# Nanobody variants on the Pam3 plug gp18 domain

The nanobody covered a patch of β-strand and neighboring loops on its target, a cyanophage baseplate Pam3 plug gp18 domain-containing protein from Pseudomonadota. All structures and binding effects here came from computation, not measurement.

Target sequence, possibly one domain of the protein: MHLIPVDSAPYQEMTIAFKAHALRLTLRYNSLADYWALDVFDLKRERYTAQGQPLIVGTPILWRRPIDYCFILTDENGIGLDPVGGEDLGQRCLLYIADKAQITALV

Starting nanobody: QVQLVETGGGLVQPGGSLRLSCTASGFTFSDSLLNWVRQAPGKGLEWLSSIFPESDWSTYADSVKGRFTISRDNAKNTLYLQMNSLQPDDTAVYFCARGAGIGVGRDFDYWGQGTQVTVSS

This is the structural model for those sequences.
Amino acid sequence: MHLIPVDSAPYQEMTIAFKAHALRLTLRYNSLADYWALDVFDLKRERYTAQGQPLIVGTPILWRRPIDYCFILTDENGIGLDPVGGEDLGQRCLLYIADKAQITALV
Amino acid sequence: QVQLVETGGGLVQPGGSLRLSCTASGFTFSDSLLNWVRQAPGKGLEWLSSIFPESDWSTYADSVKGRFTISRDNAKNTLYLQMNSLQPDDTAVYFCARGAGIGVGRDFDYWGQGTQVTVSS
């Protein structure tokens, strides 16, 4: 798993390099609904892999998509609480990208 | 013992071209996210371009897109920056830098010494 350098800013955009992928990630905090959303744009294919994907703790994010990677969000307090506002994202909740094949091999 | 050494800087007229080289040692070159960054006099650092690990795919800052080309030769452990249509505001010290993580255009752990590029009549 590789750490994605997110912080608590309610709007963030970054490009990451993972395996042969070039991904533009957009993270938005919805203060009305109290959740974080993720957009994943594949720069090489010039299309979105996902838009508005809720960030949740515990279940690999985008697992069912036809791609070889997923995202994993942790709760460093060990409770499994999803991130809300304040300093949750990038502090209590850490975001990773992982190879699905490596996650499957652990099971 | 990671080393990055830039060469190829110099004085060039507006509209001119220049190719920078960065020779690397002490790490697996082909597996690294490699970057060009510049610093104009009295200004902060400006990321220019990255070349991705395991491929020749690259990305550019808007300020240099279409004029600059990043490339690498893995057999020679050398990163290149071809700079065309140079203008006076391209005057800067140019650095090659290794990415510290997966984030593009951010968090550099090793830098070269820099090479001066001056664009002037």
């Amino acid at each position: 798993m590789h750490l994605i350098p997110v912080d608590s800013a309610p709007y963030q955009e970054m490009t990451i390099a993972f395996k042969a992928h070039a991904l533009r990630l957009t993270l938005r905090y919805n203060s009305l609904a109290d959740y974080w959303a993720l957009d994943v744009f594949d720069l090489k294919r010039e299309r979105y892999t996902a838009q508005g994907q809720p960030l949740i703790v515990g279940t690999p994010i985008l697992w069912r998509r036809p791609i070889d990677y997923c995202f994993i969000l942790t709760d460093e307090n060990g409770i499994g609480l999803d991130p809300v506002g304040g300093e949750d994202l990038g502090q209590r909740c850490l975001l990773y990208i992982a190879d699905k094949a490596q996650i499957t091999a652990l099971v | 013992q990671v080393q990055l050494v830039e060469t190829g800087g110099g004085l060039v007229q507006p509209g001119g071209s220049l190719r920078l080289s960065c020779t690397a040692s002490g790490f697996t070159f082909s597996d690294s996210l490699l970057n060009w960054v510049r610093q104009a006099p009295g200004k902060g650092l400006e990321w220019l371009s990255s070349i991705f690990p395991e491929s020749d795919w690259s990305t550019y800052a808007d300020s240099v897109k279409g004029r600059f080309t990043i490339s690498r030769d893995n057999a020679k452990n050398t990163l290149y920056l071809q700079m065309n249509s140079l203008q006076p505001d391209d005057t800067a010290v140019y650095f090659c830098a290794r990415g510290a993580g997966i984030g593009v255009g951010r968090d550099f752990d090793y830098w070269g010494q820099g090479t001066q590029v001056t664009v002037s009549s």

Numbering runs sequentially along each chain, not by an antibody scheme. At the start, the binder's CDR3 lay along the target strand from Thr15 to Ala17, while CDR2 reached toward target Ala22, Leu43 and Lys44. Each step made one binder mutation in the parent, the best design up to that point.

## CDR1 and CDR2

Step 1. With Leu33→Phe, the binder was predicted to rank far below the parent. Leu33 in CDR1 had only grazed target Ala17, yet the variant could not be placed reliably. The ring may have been too bulky for that gap.

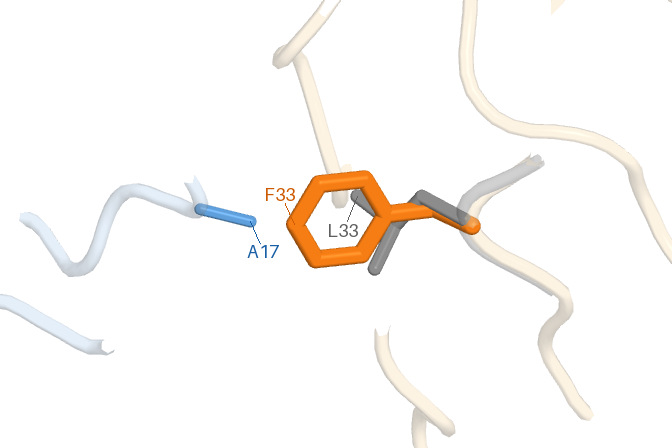
Leu33→Phe near target Ala17, overlaid on the parent's pose, with the old side chain gray, the new one orange and the target blue. Dashes in these pictures mark polar contacts in a single prediction; the description keeps to bonds found in a majority of the models.

Step 2. Glu54→Asn seemed to leave predicted affinity about intact, and the parent stayed. Glu54 in CDR2 had brushed target Lys19, while Asn made no lasting contact. The opposite charges had apparently contributed little.

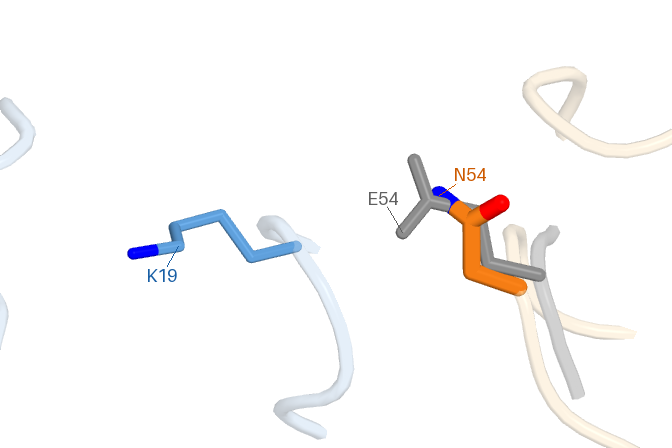
Glu54→Asn near target Lys19.

Step 3. For Trp57→Ser, the computed binding verdict was strongly unfavorable. The CDR2 indole had rested against target Ala22, Leu43 and Lys44, and no dependable pose emerged without it. Serine was probably too small and polar to cover those aliphatic groups, which include the lysine's carbon chain.

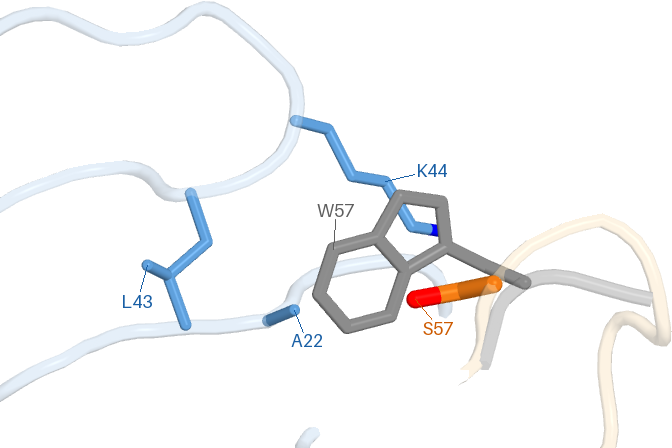
Trp57→Ser, overlaid on the parent's pose, with target Ala22, Leu43 and Lys44.

## Along the target strand

Step 4. With Gly103→Arg, the modelled binder ranked alongside the parent, which was retained. Gly103 in CDR3 had skimmed target Thr15 and Ile16. Arg lay against target Pro5 and Met14, and binder Ser55 gained a hydrogen bond to target Lys44. The cost of holding a flexible, charged side chain on nonpolar surface may have offset these gains.

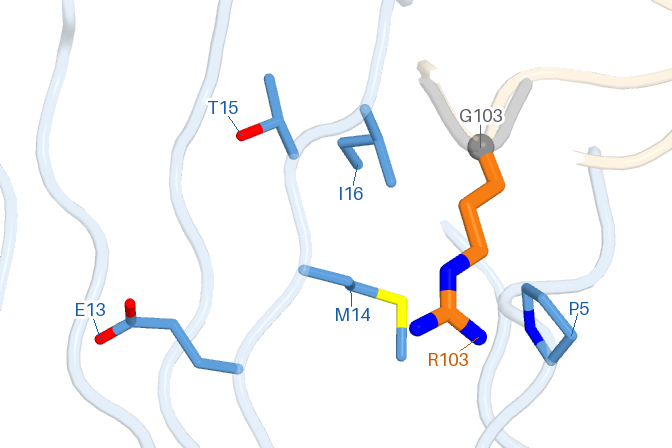
Gly103→Arg with target Pro5 and Glu13 through Ile16.

Step 5. Phe52→Arg seemed to diminish predicted affinity sharply. The CDR2 ring had sat on target Ala17 and Ala22, whereas the variant's placement was uncertain. Two methyl groups presumably offered nothing to compensate for burying a charge.

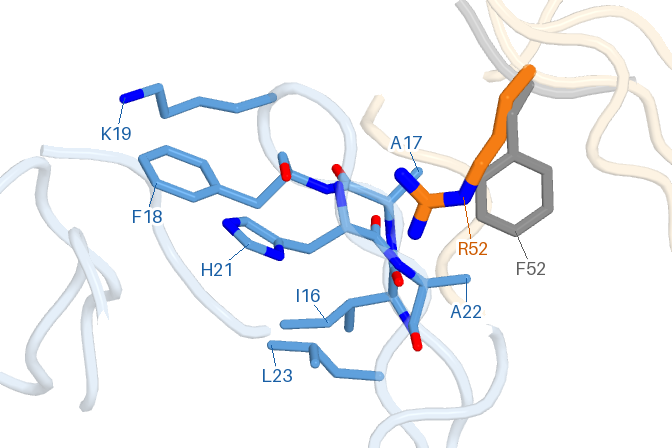
Phe52→Arg, overlaid on the parent's pose, with target residues including Ala17, Lys19 and Ala22.

Step 6. The computed verdict on Val104→Tyr was strongly unfavorable. Val104 in CDR3 had shared a backbone hydrogen bond with target Thr15 and nestled against Thr15 and Ile16. Tyr gave no trustworthy pose, suggesting that its large ring did not fit where the backbones met.

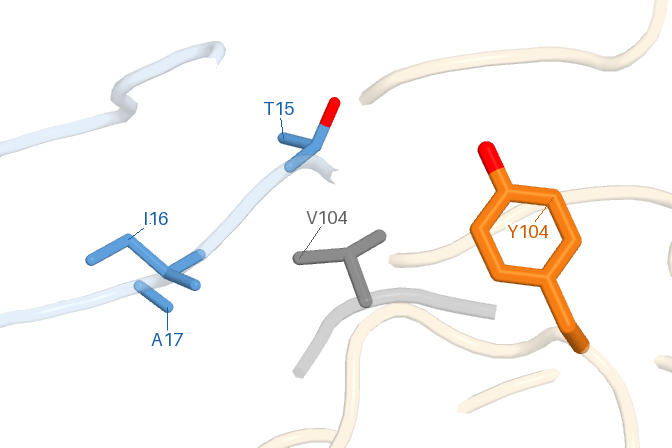
Val104→Tyr, overlaid on the parent's pose, with target Thr15, Ile16 and Ala17.

## The rim and the CDR2 patch

Step 7. With Asp107→Phe, the binder was predicted to rank below the parent. Asp107 in CDR3 had made only glancing contact with target Pro5, and the variant lacked a well-defined pose. So faint a contact did not explain the loss.

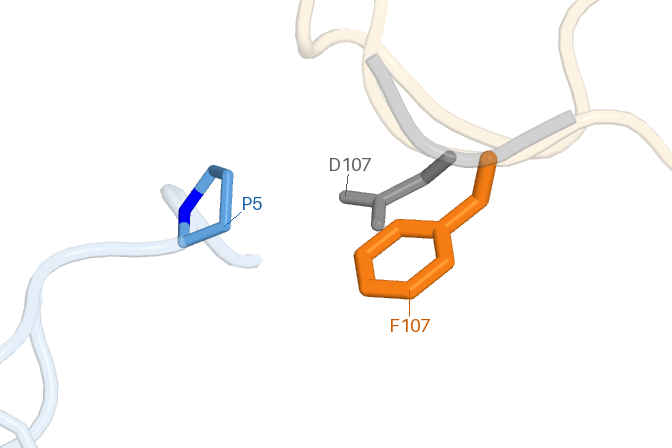
Asp107→Phe near target Pro5.

Step 8. Ser55→Gly seemed to enhance predicted affinity, and the variant became the parent. Ser55 had scarcely reached target Lys44, and Gly held no steady contact. However, binder Phe52 gained contacts with target Ala20, His21 and Lys44, while binder Ile102 lost its packing against target Ala17. Glycine's backbone freedom may have let CDR2 settle differently.

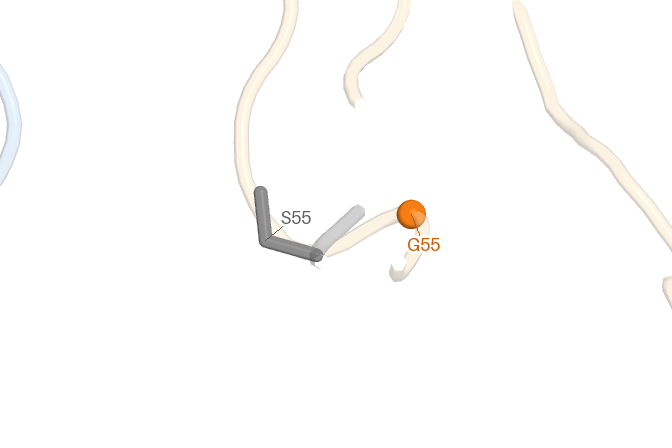
Ser55→Gly, with the old binder overlaid on the new pose and no target residue close enough to draw.

Step 9. For Phe52→Tyr, the modelled binding verdict was unfavorable. Tyr kept the contacts with target Ala17, Ala20, His21 and Lys44, lost Ala22, and hydrogen-bonded to the target backbone at Lys19 and His21. The new bonds perhaps failed to repay the cost of stripping water from the hydroxyl.

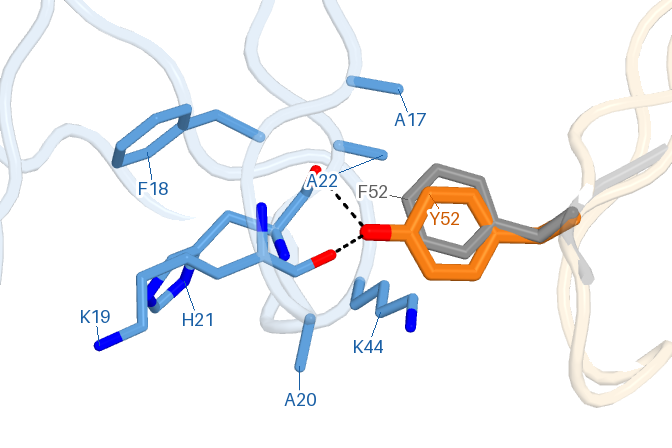
Phe52→Tyr with target Ala17 through Ala22 and Lys44.

## The CDR3 backbone pairing

Step 10. With Ile102→Asn, the binder was expected to rank far below the parent. Ile102 had pressed against target His2, Ile4 and Ile16 and formed a backbone hydrogen bond with Ala17. Asn yielded no reliable complex, probably because an amide suited this largely hydrophobic spot poorly.

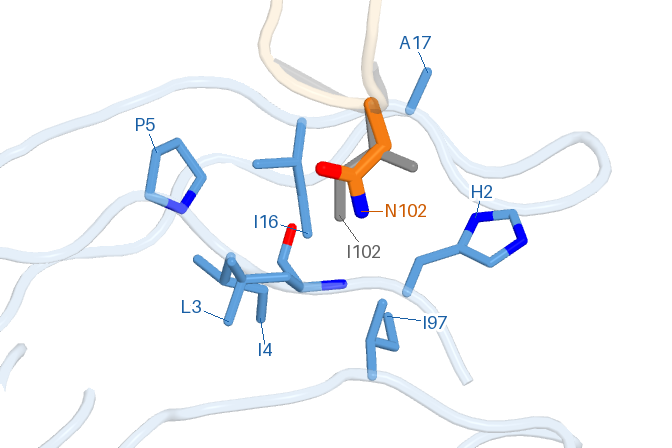
Ile102→Asn with target residues including His2, Ile4, Ile16 and Ala17.

Step 11. Ile102→Phe appeared to diminish computed affinity greatly. The isoleucine's fit against target His2, Ile4 and Ile16 gave way to an unresolved pose. Hydrophobicity alone was apparently insufficient, and the rigid ring may have been too large.

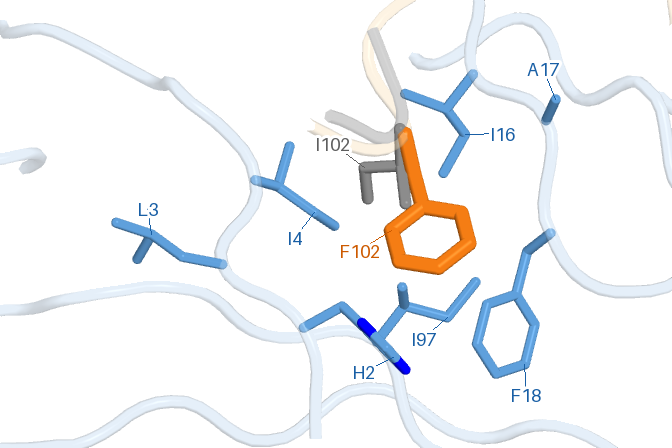
Ile102→Phe with target residues including His2, Ile4, Ile16 and Phe18.

Step 12. The predicted verdict on Val104→Arg was strongly unfavorable. In this parent, valine touched target Thr15, Ile16 and Ala17 and kept its backbone bond to Thr15. The variant found no convincing position. Like tyrosine, arginine may have crowded the pairing, and it also lacks valine's strand-favoring β-branch.

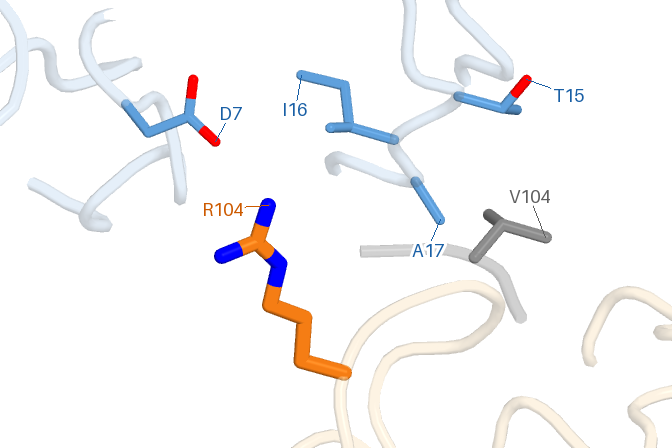
Val104→Arg, overlaid on the parent's pose, with target Asp7, Thr15, Ile16 and Ala17.

## The CDR2 aromatics

Step 13. With Trp57→Thr, the modelled binder ranked below the parent. Where Trp had covered target Ala22, Leu43 and Lys44, Thr just reached Ala22 and Lys44. Binder Phe52 also lost target Ala20, His21 and Lys44. A new hydrogen bond from binder Arg106 to the backbone of target Pro5 apparently could not replace the missing nonpolar contact.

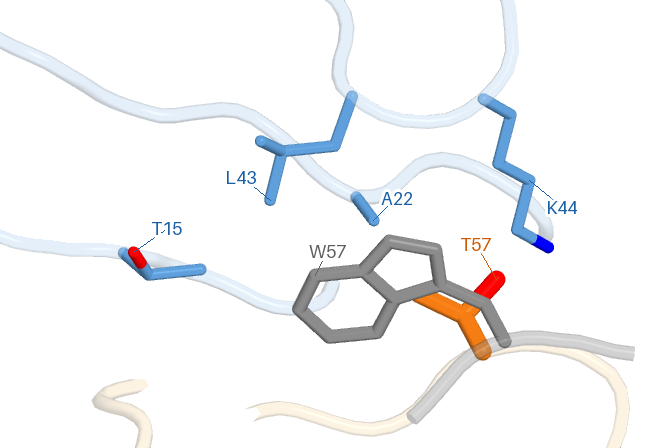
Trp57→Thr with target Thr15, Ala22, Leu43 and Lys44.

Step 14. Phe52→Ile seemed to enhance predicted affinity and was carried forward with Gly55. Phe had lain against target Ala17, Ala20, His21, Ala22 and Lys44, whereas Ile only grazed Ala17, Ala20 and Lys44. Meanwhile, binder Glu54 settled against target Ala20, and binder Ile102 regained its packing with target Ala17. A smaller hydrophobic residue may have allowed a better fit elsewhere.

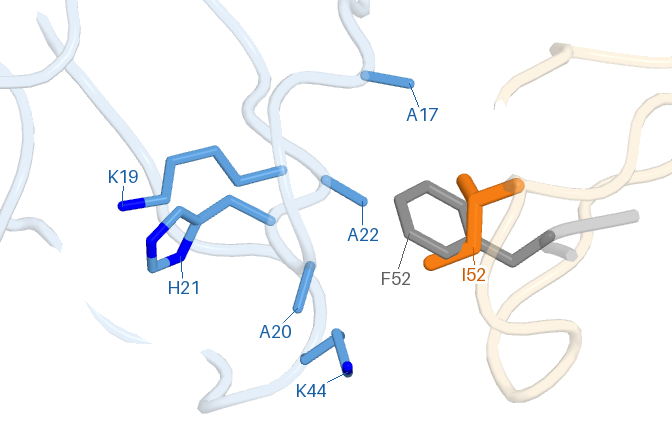
Phe52→Ile with target Ala17, Lys19 through Ala22, and Lys44.

## CDR3 side chains beside the strand

Step 15. For Val104→Tyr on this parent, the computed verdict was again strongly unfavorable. Valine had still held its backbone bond to target Thr15 and its contacts with Thr15 and Ile16, while Tyr left the pose in doubt. The CDR2 mutations had seemingly made no room for a ring here.

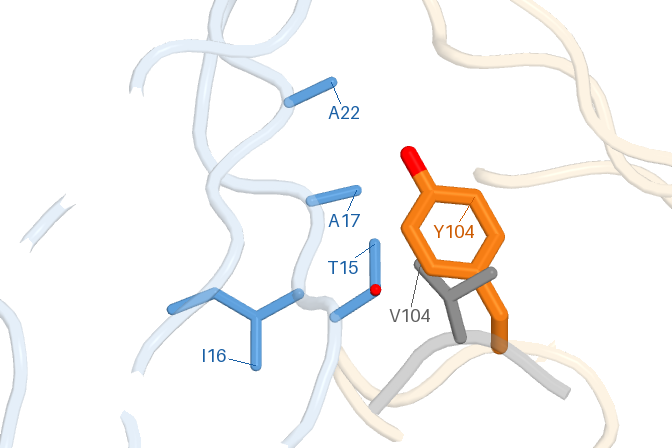
Val104→Tyr with target Thr15, Ile16, Ala17 and Ala22.

Step 16. With Gly103→Val, the binder was predicted to rank above the parent and replaced it. Glycine's light touch on target Thr15 and Ile16 became firm contact with target Pro5 and Met14, although binder Ile102 again lost its packing with target Ala17. Arginine had reached the same pair without benefit on an earlier parent, so valine's compact, uncharged, β-branched form probably mattered.

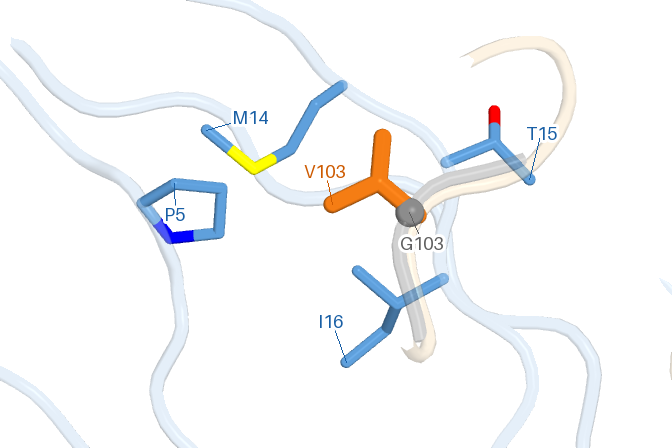
Gly103→Val with target Pro5, Met14, Thr15 and Ile16.

Step 17. Ile102→Leu seemed to leave modelled affinity essentially intact and was not carried forward. Both residues contacted target His2 and Ile16 and made the backbone bond to Ala17, suggesting that aliphatic character and size mattered more than branching.

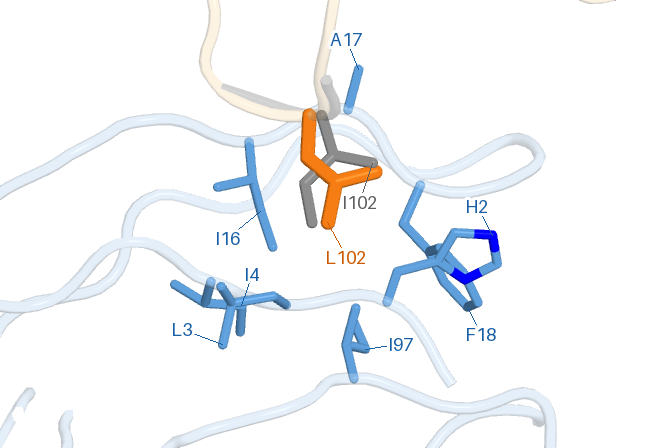
Ile102→Leu with target residues including His2, Ile16 and Ala17.

## The whole interface

The best design carried Phe52→Ile + Ser55→Gly + Gly103→Val and ranked far above the start in predicted binding.

Final nanobody: QVQLVETGGGLVQPGGSLRLSCTASGFTFSDSLLNWVRQAPGKGLEWLSSIIPEGDWSTYADSVKGRFTISRDNAKNTLYLQMNSLQPDDTAVYFCARGAGIVVGRDFDYWGQGTQVTVSS

Its interface was modelled with confidence. Binder residues 102 to 104 ran along the target strand, Leu33 met target Ala17, and Glu54 met target Ala20. Binder Trp57 covered target Thr15, Ala22, Leu43 and Lys44. Binder Asp56, never mutated, formed a salt bridge with that lysine.

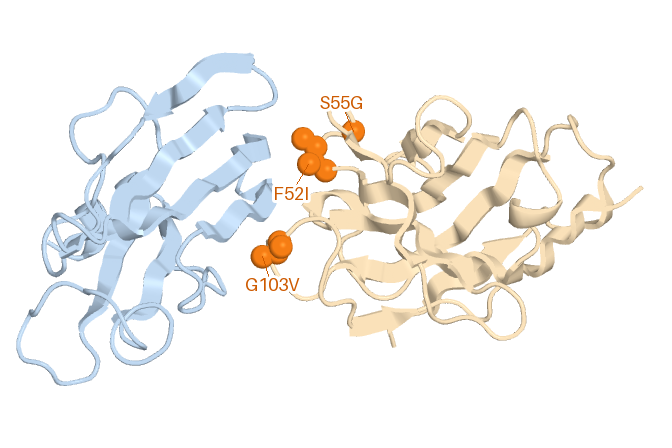
The final complex, with the target pale blue, the binder pale orange and the side chains that differ from the start as orange spheres.

The predictions favored a binder whose positions 102 and 104 paired with the target backbone at Ala17 and Thr15, surrounded by aliphatic side chains: Ile or Leu at 102, and Val at 103 and 104. In CDR2, they favored a broad Trp at 57, a modest hydrophobic Ile at 52 and a flexible Gly at 55. They argued against Phe at 33, 102 or 107, Asn at 102, Tyr or Arg at 52 or 104, and small polar residues at 57. On this surface, well-sized nonpolar side chains generally fared better than added bulk or extra side-chain hydrogen bonds.